The target is a bacterial DUF3892 domain-containing protein.

Target sequence: MANERRVDCVITSGQTEAHQRILAIGGEYQGSRWQDTQQEAIANIETGRKSYYVKEPGGPRVEVVVGSRNGKKYLKTENDGEQPNNLLSLRECR

Starting nanobody (VHH), numbered sequentially along the chain: DVQLVESGGGLVQPGGSLRLSCAASESIFKRYALAWYRQGPGEQRELVAVISRRGSTAYADSVKGRFTISRDNAKNMVYLLMSNLRPEDTAVYYCNRDEFAPWGQGTQVTVSS

This is the structural model for those sequences.
């Protein structure tokens, strides 16, 4: 509720490894745009300060979760394999 | 192969301001989001700010409201304007397209009374 954020955009790198793809996520909350770096979003999830979800029109709500690869934490969604495909399908943040 | 060059670091008093510059090749500037990272003594390198090709920005919580990342598309430059600096901002600052691309030399920022 108050700590939930719908993600509608990403800032991506040019890398292809799962843990290297996402630099930041963004969305709208209470009429204003927000953007969090991957590092801050991971910290928010792990401390319970915020949670994030993807909900495209006509699609299911999926939660953003913290994955791990090669000792590096990264963002993906609960329905993803290793690649953060639900996040990568979002538009680039404006 | 280093395609990003950082400059503008220096010694500054707490509460002061400093602007860092990142010169990028046209190919890097056009293709990638660009970011500033920093590494303090004995610390891991951390992302401080990122700017997308379209100018959208995100910041680490530790610098929100104090640091502003911007880009000048005519000059292929990215800047980090640092305001209200604190001793904990002391670090080598790096400009890069992500944390996995080759790193440049960085530019030292020291905040000391």
């Amino acid at each position: 509720m108050a700590n939930e954020r719908r993600v509608d955009c990403v800032i991506t790198s040019g890398q292809t490894e799962a843990h290297q793809r996402i630099l930041a996520i963004g969305g709208e909350y209470q009429g204003s745009r927000w953007q969090d770096t991957q590092q801050e979003a991971i910290a928010n999830i792990e401390t319970g300060r915020k949670s994030y979800y993807v909900k495209e029109p006509g699609g299911p709500r999926v939660e953003v979760v913290v994955g791990s690869r090669n000792g590096k934490k990264y963002l993906k969604t609960e329905n993803d394999g290793e690649q953060p495909n639900n996040l990568l399908s979002l538009r680039e943040c404006r | 192969d280093v395609q990003l060059v950082e400059s503008g670091g220096g010694l500054v008093q707490p509460g002061g301001s400093l602007r860092l510059s990142c010169a990028a090749s046209e190919s890097i500037f056009k293709r990638y989001a660009l970011a500033w990272y920093r590494q303090g003594p004995g610390e891991q390198r951390e992302l401080v700010a990122v700017i997308s090709r379209r100018g959208s920005t995100a910041y680490a919580d530790s610098v929100k409201g104090r640091f502003t990342i911007s880009r000048d598309n005519a000059k292929n430059m990215v800047y980090l304007l640092m305001s209200n600096l604190r001793p904990e901002d002391t670090a080598v600052y790096y400009c890069n397209r992500d944390e996995f691309a080759p790193w440049g030399q960085g530019t030292q920022v020291t905040v000391s009374s």

All structures described here, and every gain, loss or neutral effect, are computational estimates rather than measurements.

## Step 1: A33L+A58Y

With A33L in CDR1 and A58Y in CDR2, the modelled interface deteriorated. The binder's A33 had only grazed the target's I11, T12 and L23, while A58 lay in light contact with target residues A24, Q35, D36 and T37. The variant could not be placed on the target with confidence, so it offered no new contacts to read. Both mutations added bulk where a methyl group was already close to the target, making crowding plausible, though either could have been responsible. The starting design remained the reference, the best design so far and the basis for the next step.

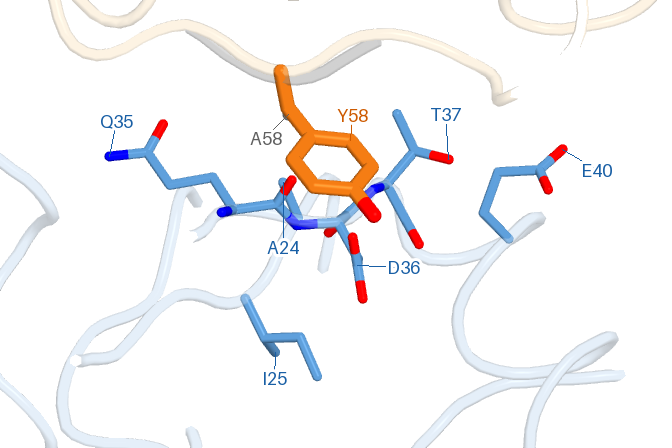
A58Y laid onto the earlier design's pose near target residues A24, Q35, D36 and T37, with the old side chain in gray, the new one in orange and the target's residues in blue. The close-ups each come from a single predicted structure, whose polar contacts are dashed; the text goes by what most predictions agree on, which may be fewer bonds.

## Step 2: T57A

T57A in CDR2 improved the modelled interface by a large margin. T57 had formed a backbone hydrogen bond with the target's Q35, whereas A57 only brushed that residue. Nearby, the binder's R54 gained packing against the target's R94. Losing a hydrogen bond hardly explains such a gain, but removing a β-branched side chain may have let CDR2 settle more comfortably. T57A was carried forward in the new reference.

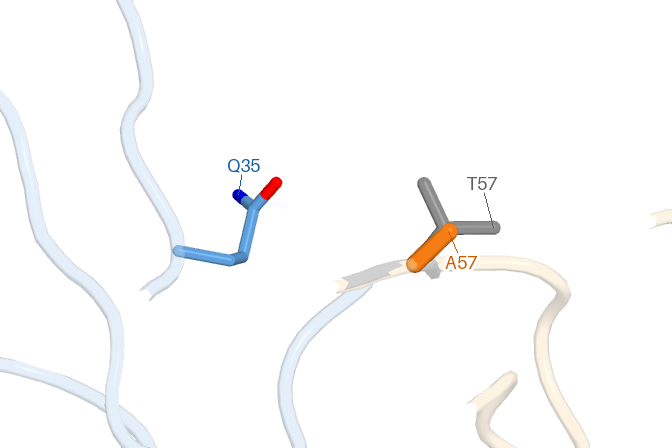
T57A beside the target's Q35.

## Step 3: Y32N+D98E

The modelled interface deteriorated sharply when Y32N in CDR1 was combined with D98E in CDR3. Both original residues faced the same target loop: Y32 rested against G14, while D98 lay against S13 and Q15 and hydrogen-bonded to Q15. No reliable binding pose emerged for the variant. Asparagine lacks the broad ring that can cover a glycine, and glutamate holds its carboxylate farther out than aspartate does. This step alone could not separate the two effects, and neither mutation was kept.

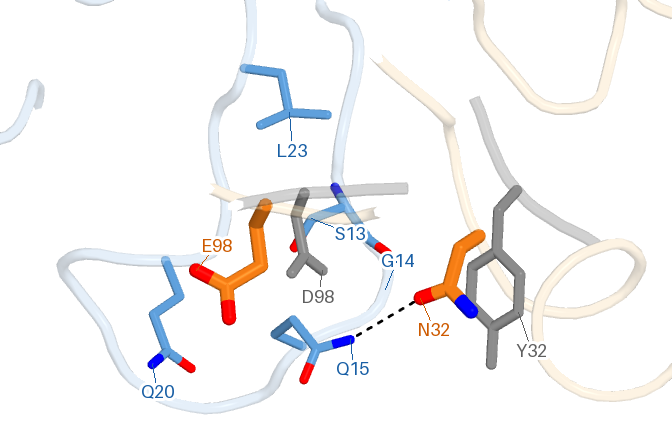
Y32N and D98E with target residues S13, G14 and Q15.

## Step 4: Y59T+F100Y

Pairing Y59T in CDR2 with F100Y in CDR3 caused a large deterioration of the modelled interface. Position 59 only skimmed the target's T37 and E40 with either side chain. Y100 kept the contacts that F100 had made with the target's helical H19 and Q20, and also reached K72.

The wider interface shifted too. In CDR1, Y32 picked up the target's Q15, and A33 met S13 through packing and a hydrogen bond between the backbones. In CDR2, however, S52 lost its packing against the target's I11 and E92 and its hydrogen bond to the C93 backbone. That looked like a poor trade, although it could not be assigned to one mutation. The reference stayed as it was.

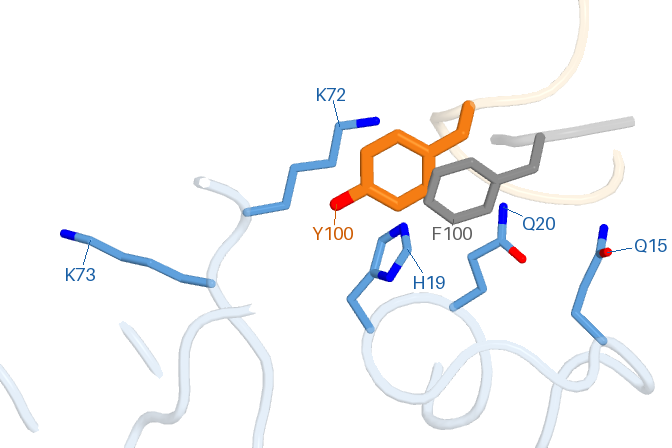
F100Y among target residues Q15, H19, Q20 and K72.

## Step 5: A33P

A33P left the modelled interface essentially unchanged. Where alanine had made only glancing contact with the target's I11, T12 and L23, proline sat firmly against them. Its compact, nonpolar ring suits this largely hydrophobic strand surface, but the closer fit brought no clear benefit here, and the reference kept A33.

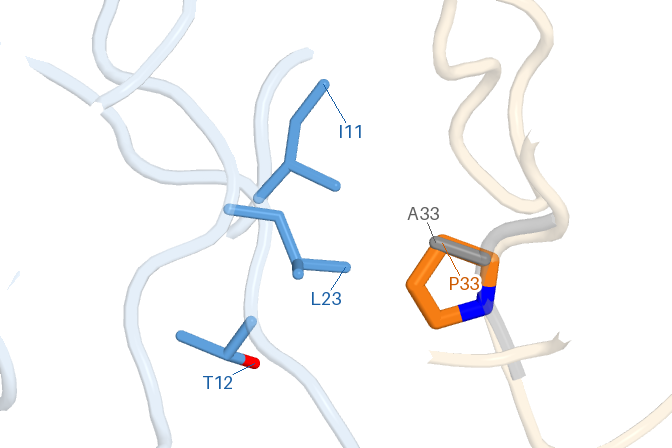
A33P facing the target's I11, T12 and L23.

## Step 6: R53V+R54T

Replacing the neighbouring CDR2 arginines through R53V+R54T made the modelled interface deteriorate substantially. R53 had held the target's E92 with a salt bridge and a backbone hydrogen bond, while V53 made no consistent contact. R54 had lain against the target's R94 despite their like charges, and T54 hydrogen-bonded to E92 instead.

The binder's S52 also gained a hydrogen bond to E92, but lost its packing against I11 and E92 and its bond to the C93 backbone. CDR1 again drew closer to the target's S13 and Q15. The neutral hydrogen bonds probably could not make up for the lost charge pair and the displaced S52, though neither mutation was tested alone. Both arginines were retained.

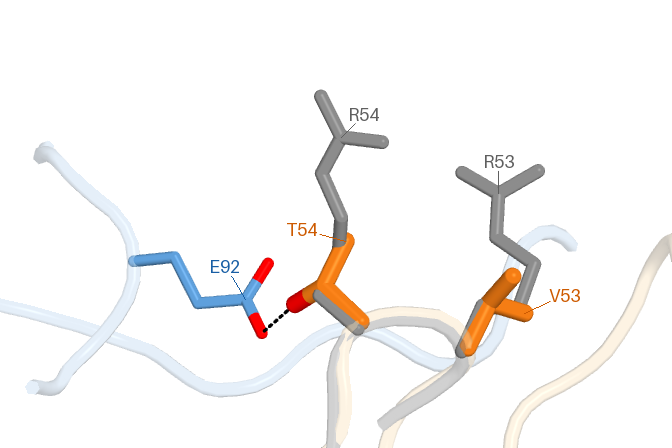
R53V and R54T near the target's E92, with the old binder laid onto the new pose.

## Step 7: S56R

A steep deterioration of the modelled interface followed S56R in CDR2. The small serine had nestled against C93 and R94 at the target's C-terminus, and with arginine the complex had no dependable pose. A long, positive side chain could have been too bulky for the site, repelled by R94, or both. The mutation was dropped.

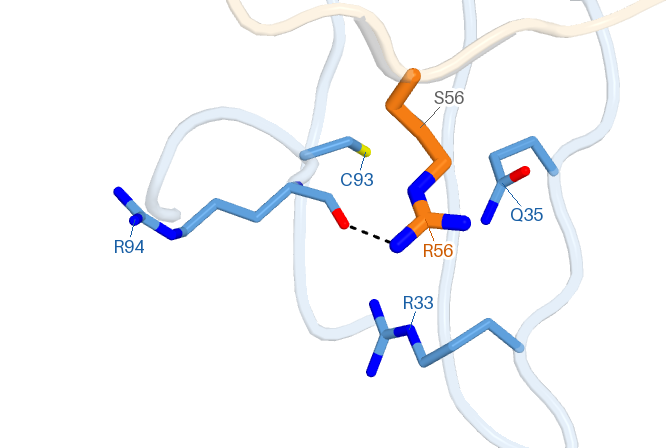
S56R near target residues Q35, C93 and R94.

## Step 8: D98E

On its own, D98E made the modelled interface deteriorate severely. The contacts of D98 with the target's S13 and Q15, including the hydrogen bond to Q15, gave way to a complex whose arrangement was uncertain. The charge was the same, so the extra methylene presumably spoiled the geometry. D98E was therefore enough to produce a loss like that of step 3, leaving the effect of Y32N unknown. The reference kept D98.

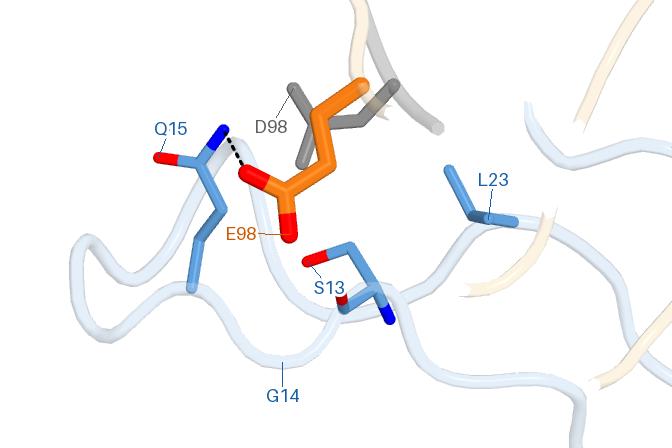
D98E beside the target's S13, G14 and Q15.

## Step 9: F100Q

With F100Q, the modelled interface deteriorated greatly. The phenyl ring had leaned on the target's H19 and Q20, but glutamine made only faint contact with Q15 and Q20. CDR1 gained contacts with the target's S13 and Q15, and the binder's S56 reached I11. Meanwhile V50 and S52 both came away from I11, and S52 also lost its packing against E92. A flexible polar side chain seemed a poor substitute for a flat ring, with consequences reaching as far as CDR2. F100Q was not adopted.

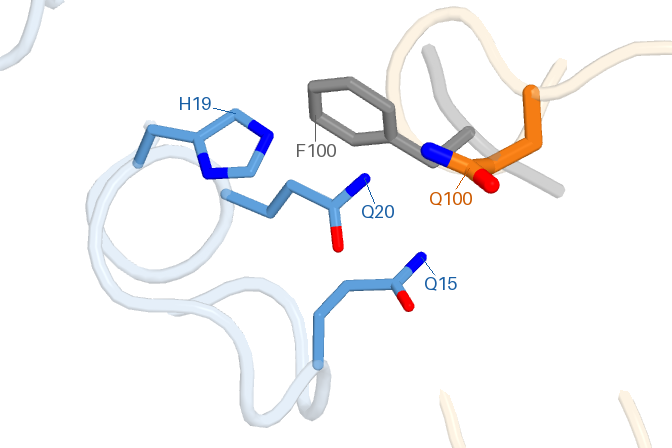
F100Q with target residues Q15, H19 and Q20.

## Step 10: R54E+F100M

R54E+F100M brought a major deterioration of the modelled interface. R54 had contacted the target's R94, and F100 its H19 and Q20, but the variant found no convincing placement. Glutamate might be expected to pair with R94, yet it also put a negative charge near the target's E92. Methionine preserved hydrophobic character while giving up the ring. Either change could have done the damage, and the reference was unchanged.

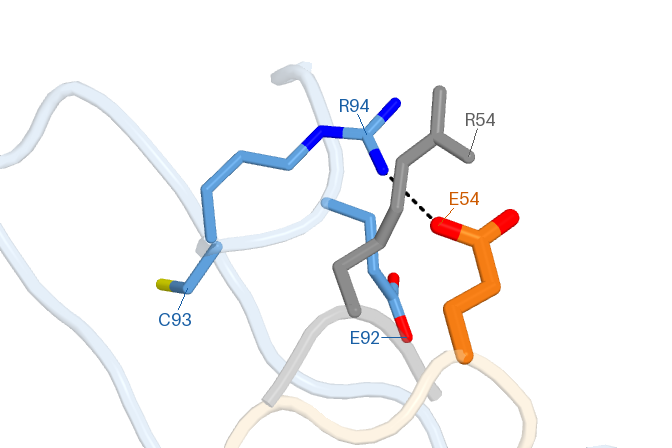
R54E near the target's E92, C93 and R94.

## Step 11: S56E

The modelled interface deteriorated heavily with S56E. Serine's contacts with the target's C93 and R94 were again replaced by an unresolved pose, even though glutamate could in principle complement R94. Since long side chains of both charges had now fared badly, limited space was a likelier explanation than electrostatics. The reference kept serine.

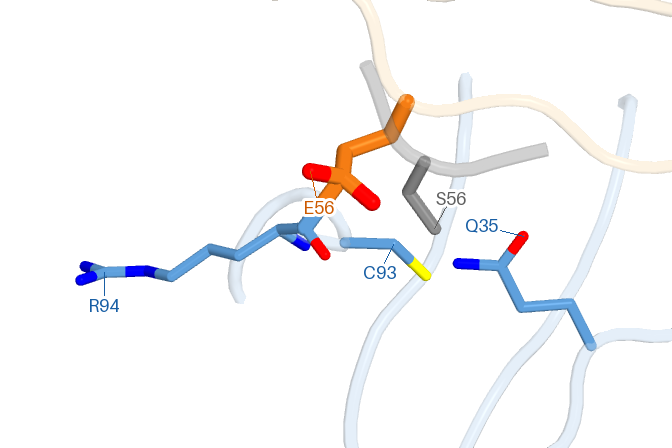
S56E alongside target residues Q35, C93 and R94.

## Step 12: R54Q+F100S

Under R54Q+F100S, the modelled interface deteriorated by a wide margin. Q54 still lay against the target's R94, now without the like-charge pairing, but the neighbouring R53 lost its backbone hydrogen bond to the target's E92. S100 hydrogen-bonded to the target's Q20 in place of the ring's packing against H19 and Q20. Any relief of repulsion was apparently outweighed. The result fitted a need for a ring at 100, although R54Q may have contributed, and both mutations were discarded.

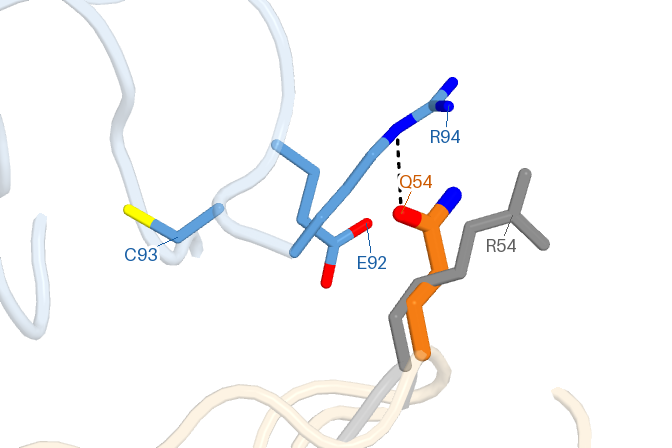
R54Q next to the target's E92, C93 and R94.

## Step 13: A33P+F100Y

Together, A33P and F100Y improved the modelled interface. P33 again fitted against the target's I11, T12 and L23, which alanine had only grazed. Y100 lay against the target's Q15 and Q20, whereas F100 had contacted H19 and Q20. Tyrosine keeps the aromatic face and adds a hydroxyl compatible with these polar surroundings.

Because A33P alone had been neutral, F100Y appeared to help once proline was present. It was never tested singly, so the loss in step 4 could have come from Y59T or from the absence of P33. Both mutations entered the reference, joining T57A.

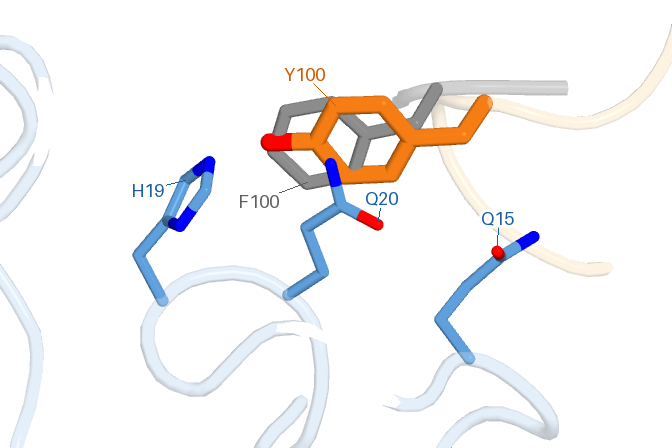
F100Y near the target's Q15, H19 and Q20.

## Step 14: D98N

D98N led to a drastic deterioration of the modelled interface. Aspartate had still been contacting the target's S13 and Q15 and hydrogen-bonding to Q15, while the asparagine variant lacked a trustworthy pose. Asparagine is nearly the same size, but it is neutral and swaps an acceptor oxygen for a donor group. Taken with D98E, this suggested that both the short reach and the carboxylate mattered. D98 stayed.

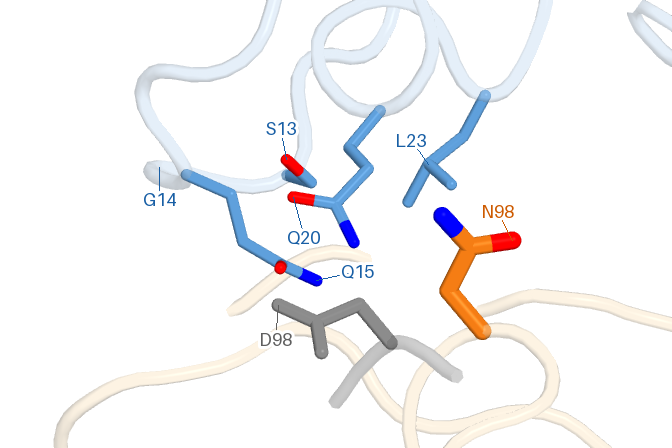
D98N by target residues S13, G14 and Q15.

## Step 15: S56G

The modelled interface improved with S56G. Serine had rested against the target's C93 and R94, whereas glycine formed a main-chain hydrogen bond with the backbone of C93. Removing the side chain probably allowed a closer approach or a more suitable backbone conformation, consistent with the poor results for arginine and glutamate. S56G was added to the reference.

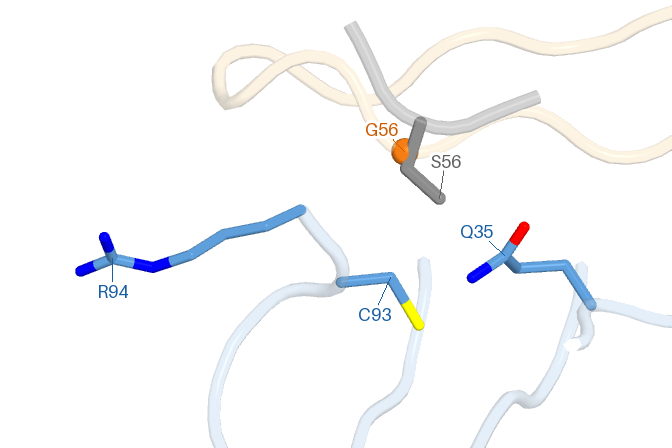
S56G with the target's Q35, C93 and R94.

## Step 16: S52T

S52T in CDR2 made the modelled interface deteriorate strongly. Threonine reproduced serine's own contacts, lying against the target's I11 and E92 and hydrogen-bonding to the C93 backbone. The losses appeared elsewhere: the binder's P33 separated from the target's T12 and L23, and V50 also lost L23. The added methyl may have acted as a wedge, holding these residues off the hydrophobic patch. Serine was retained.

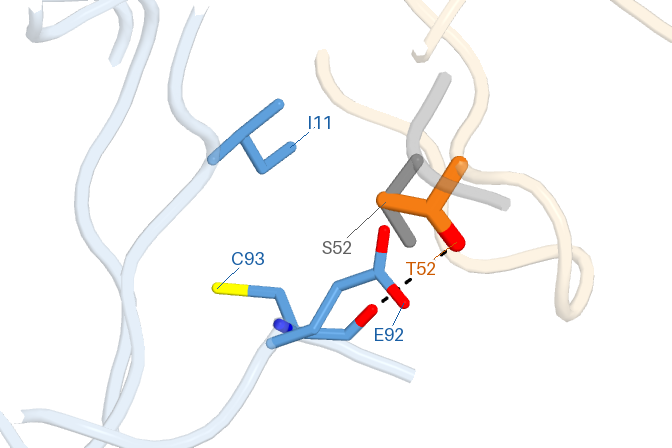
S52T among target residues I11, E92 and C93.

## The resulting design

The best design overall was the reference from step 15, carrying A33P+S56G+T57A+F100Y. Its modelled interface was much improved over the start and was predicted with confidence.

Final sequence: DVQLVESGGGLVQPGGSLRLSCAASESIFKRYPLAWYRQGPGEQRELVAVISRRGGAAYADSVKGRFTISRDNAKNMVYLLMSNLRPEDTAVYYCNRDEYAPWGQGTQVTVSS

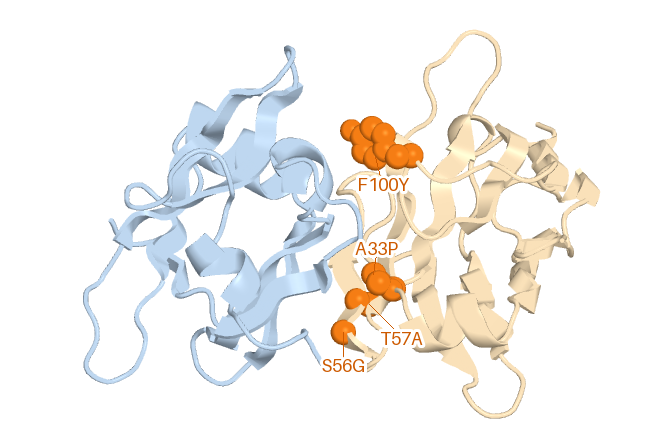
The whole final complex, with the target in pale blue, the binder in pale orange and the side chains that differ from the start as orange spheres.

## What this target wants

The predictions favor compact binder residues over the target's I11, T12 and L23, with P33 and V50 covering the patch and S52 at its edge. Near the target's C-terminus, they favor a CDR2 with little bulk: serine at 52 and glycine at 56 to bond with the C93 backbone, and alanine at 57. R53 supplies the salt bridge to the target's E92. Every variant that replaced R54 fared worse despite its proximity to the target's R94, although each carried another mutation.

Around the target's S13 to Q20, the predictions favor aspartate specifically at binder position 98 and an aromatic ring at 100, best as tyrosine alongside P33. The binder's Y32 covers the target's G14. Further contacts, not tested individually, come from binder L47 against target T37, binder A58 against target Q35 to T37, and a salt bridge from binder K64 to target D36.

The changes to avoid, on these predictions, are long side chains at 56, even an extra methyl at 52, a longer or neutral substitute for D98, and loss of the ring at 100.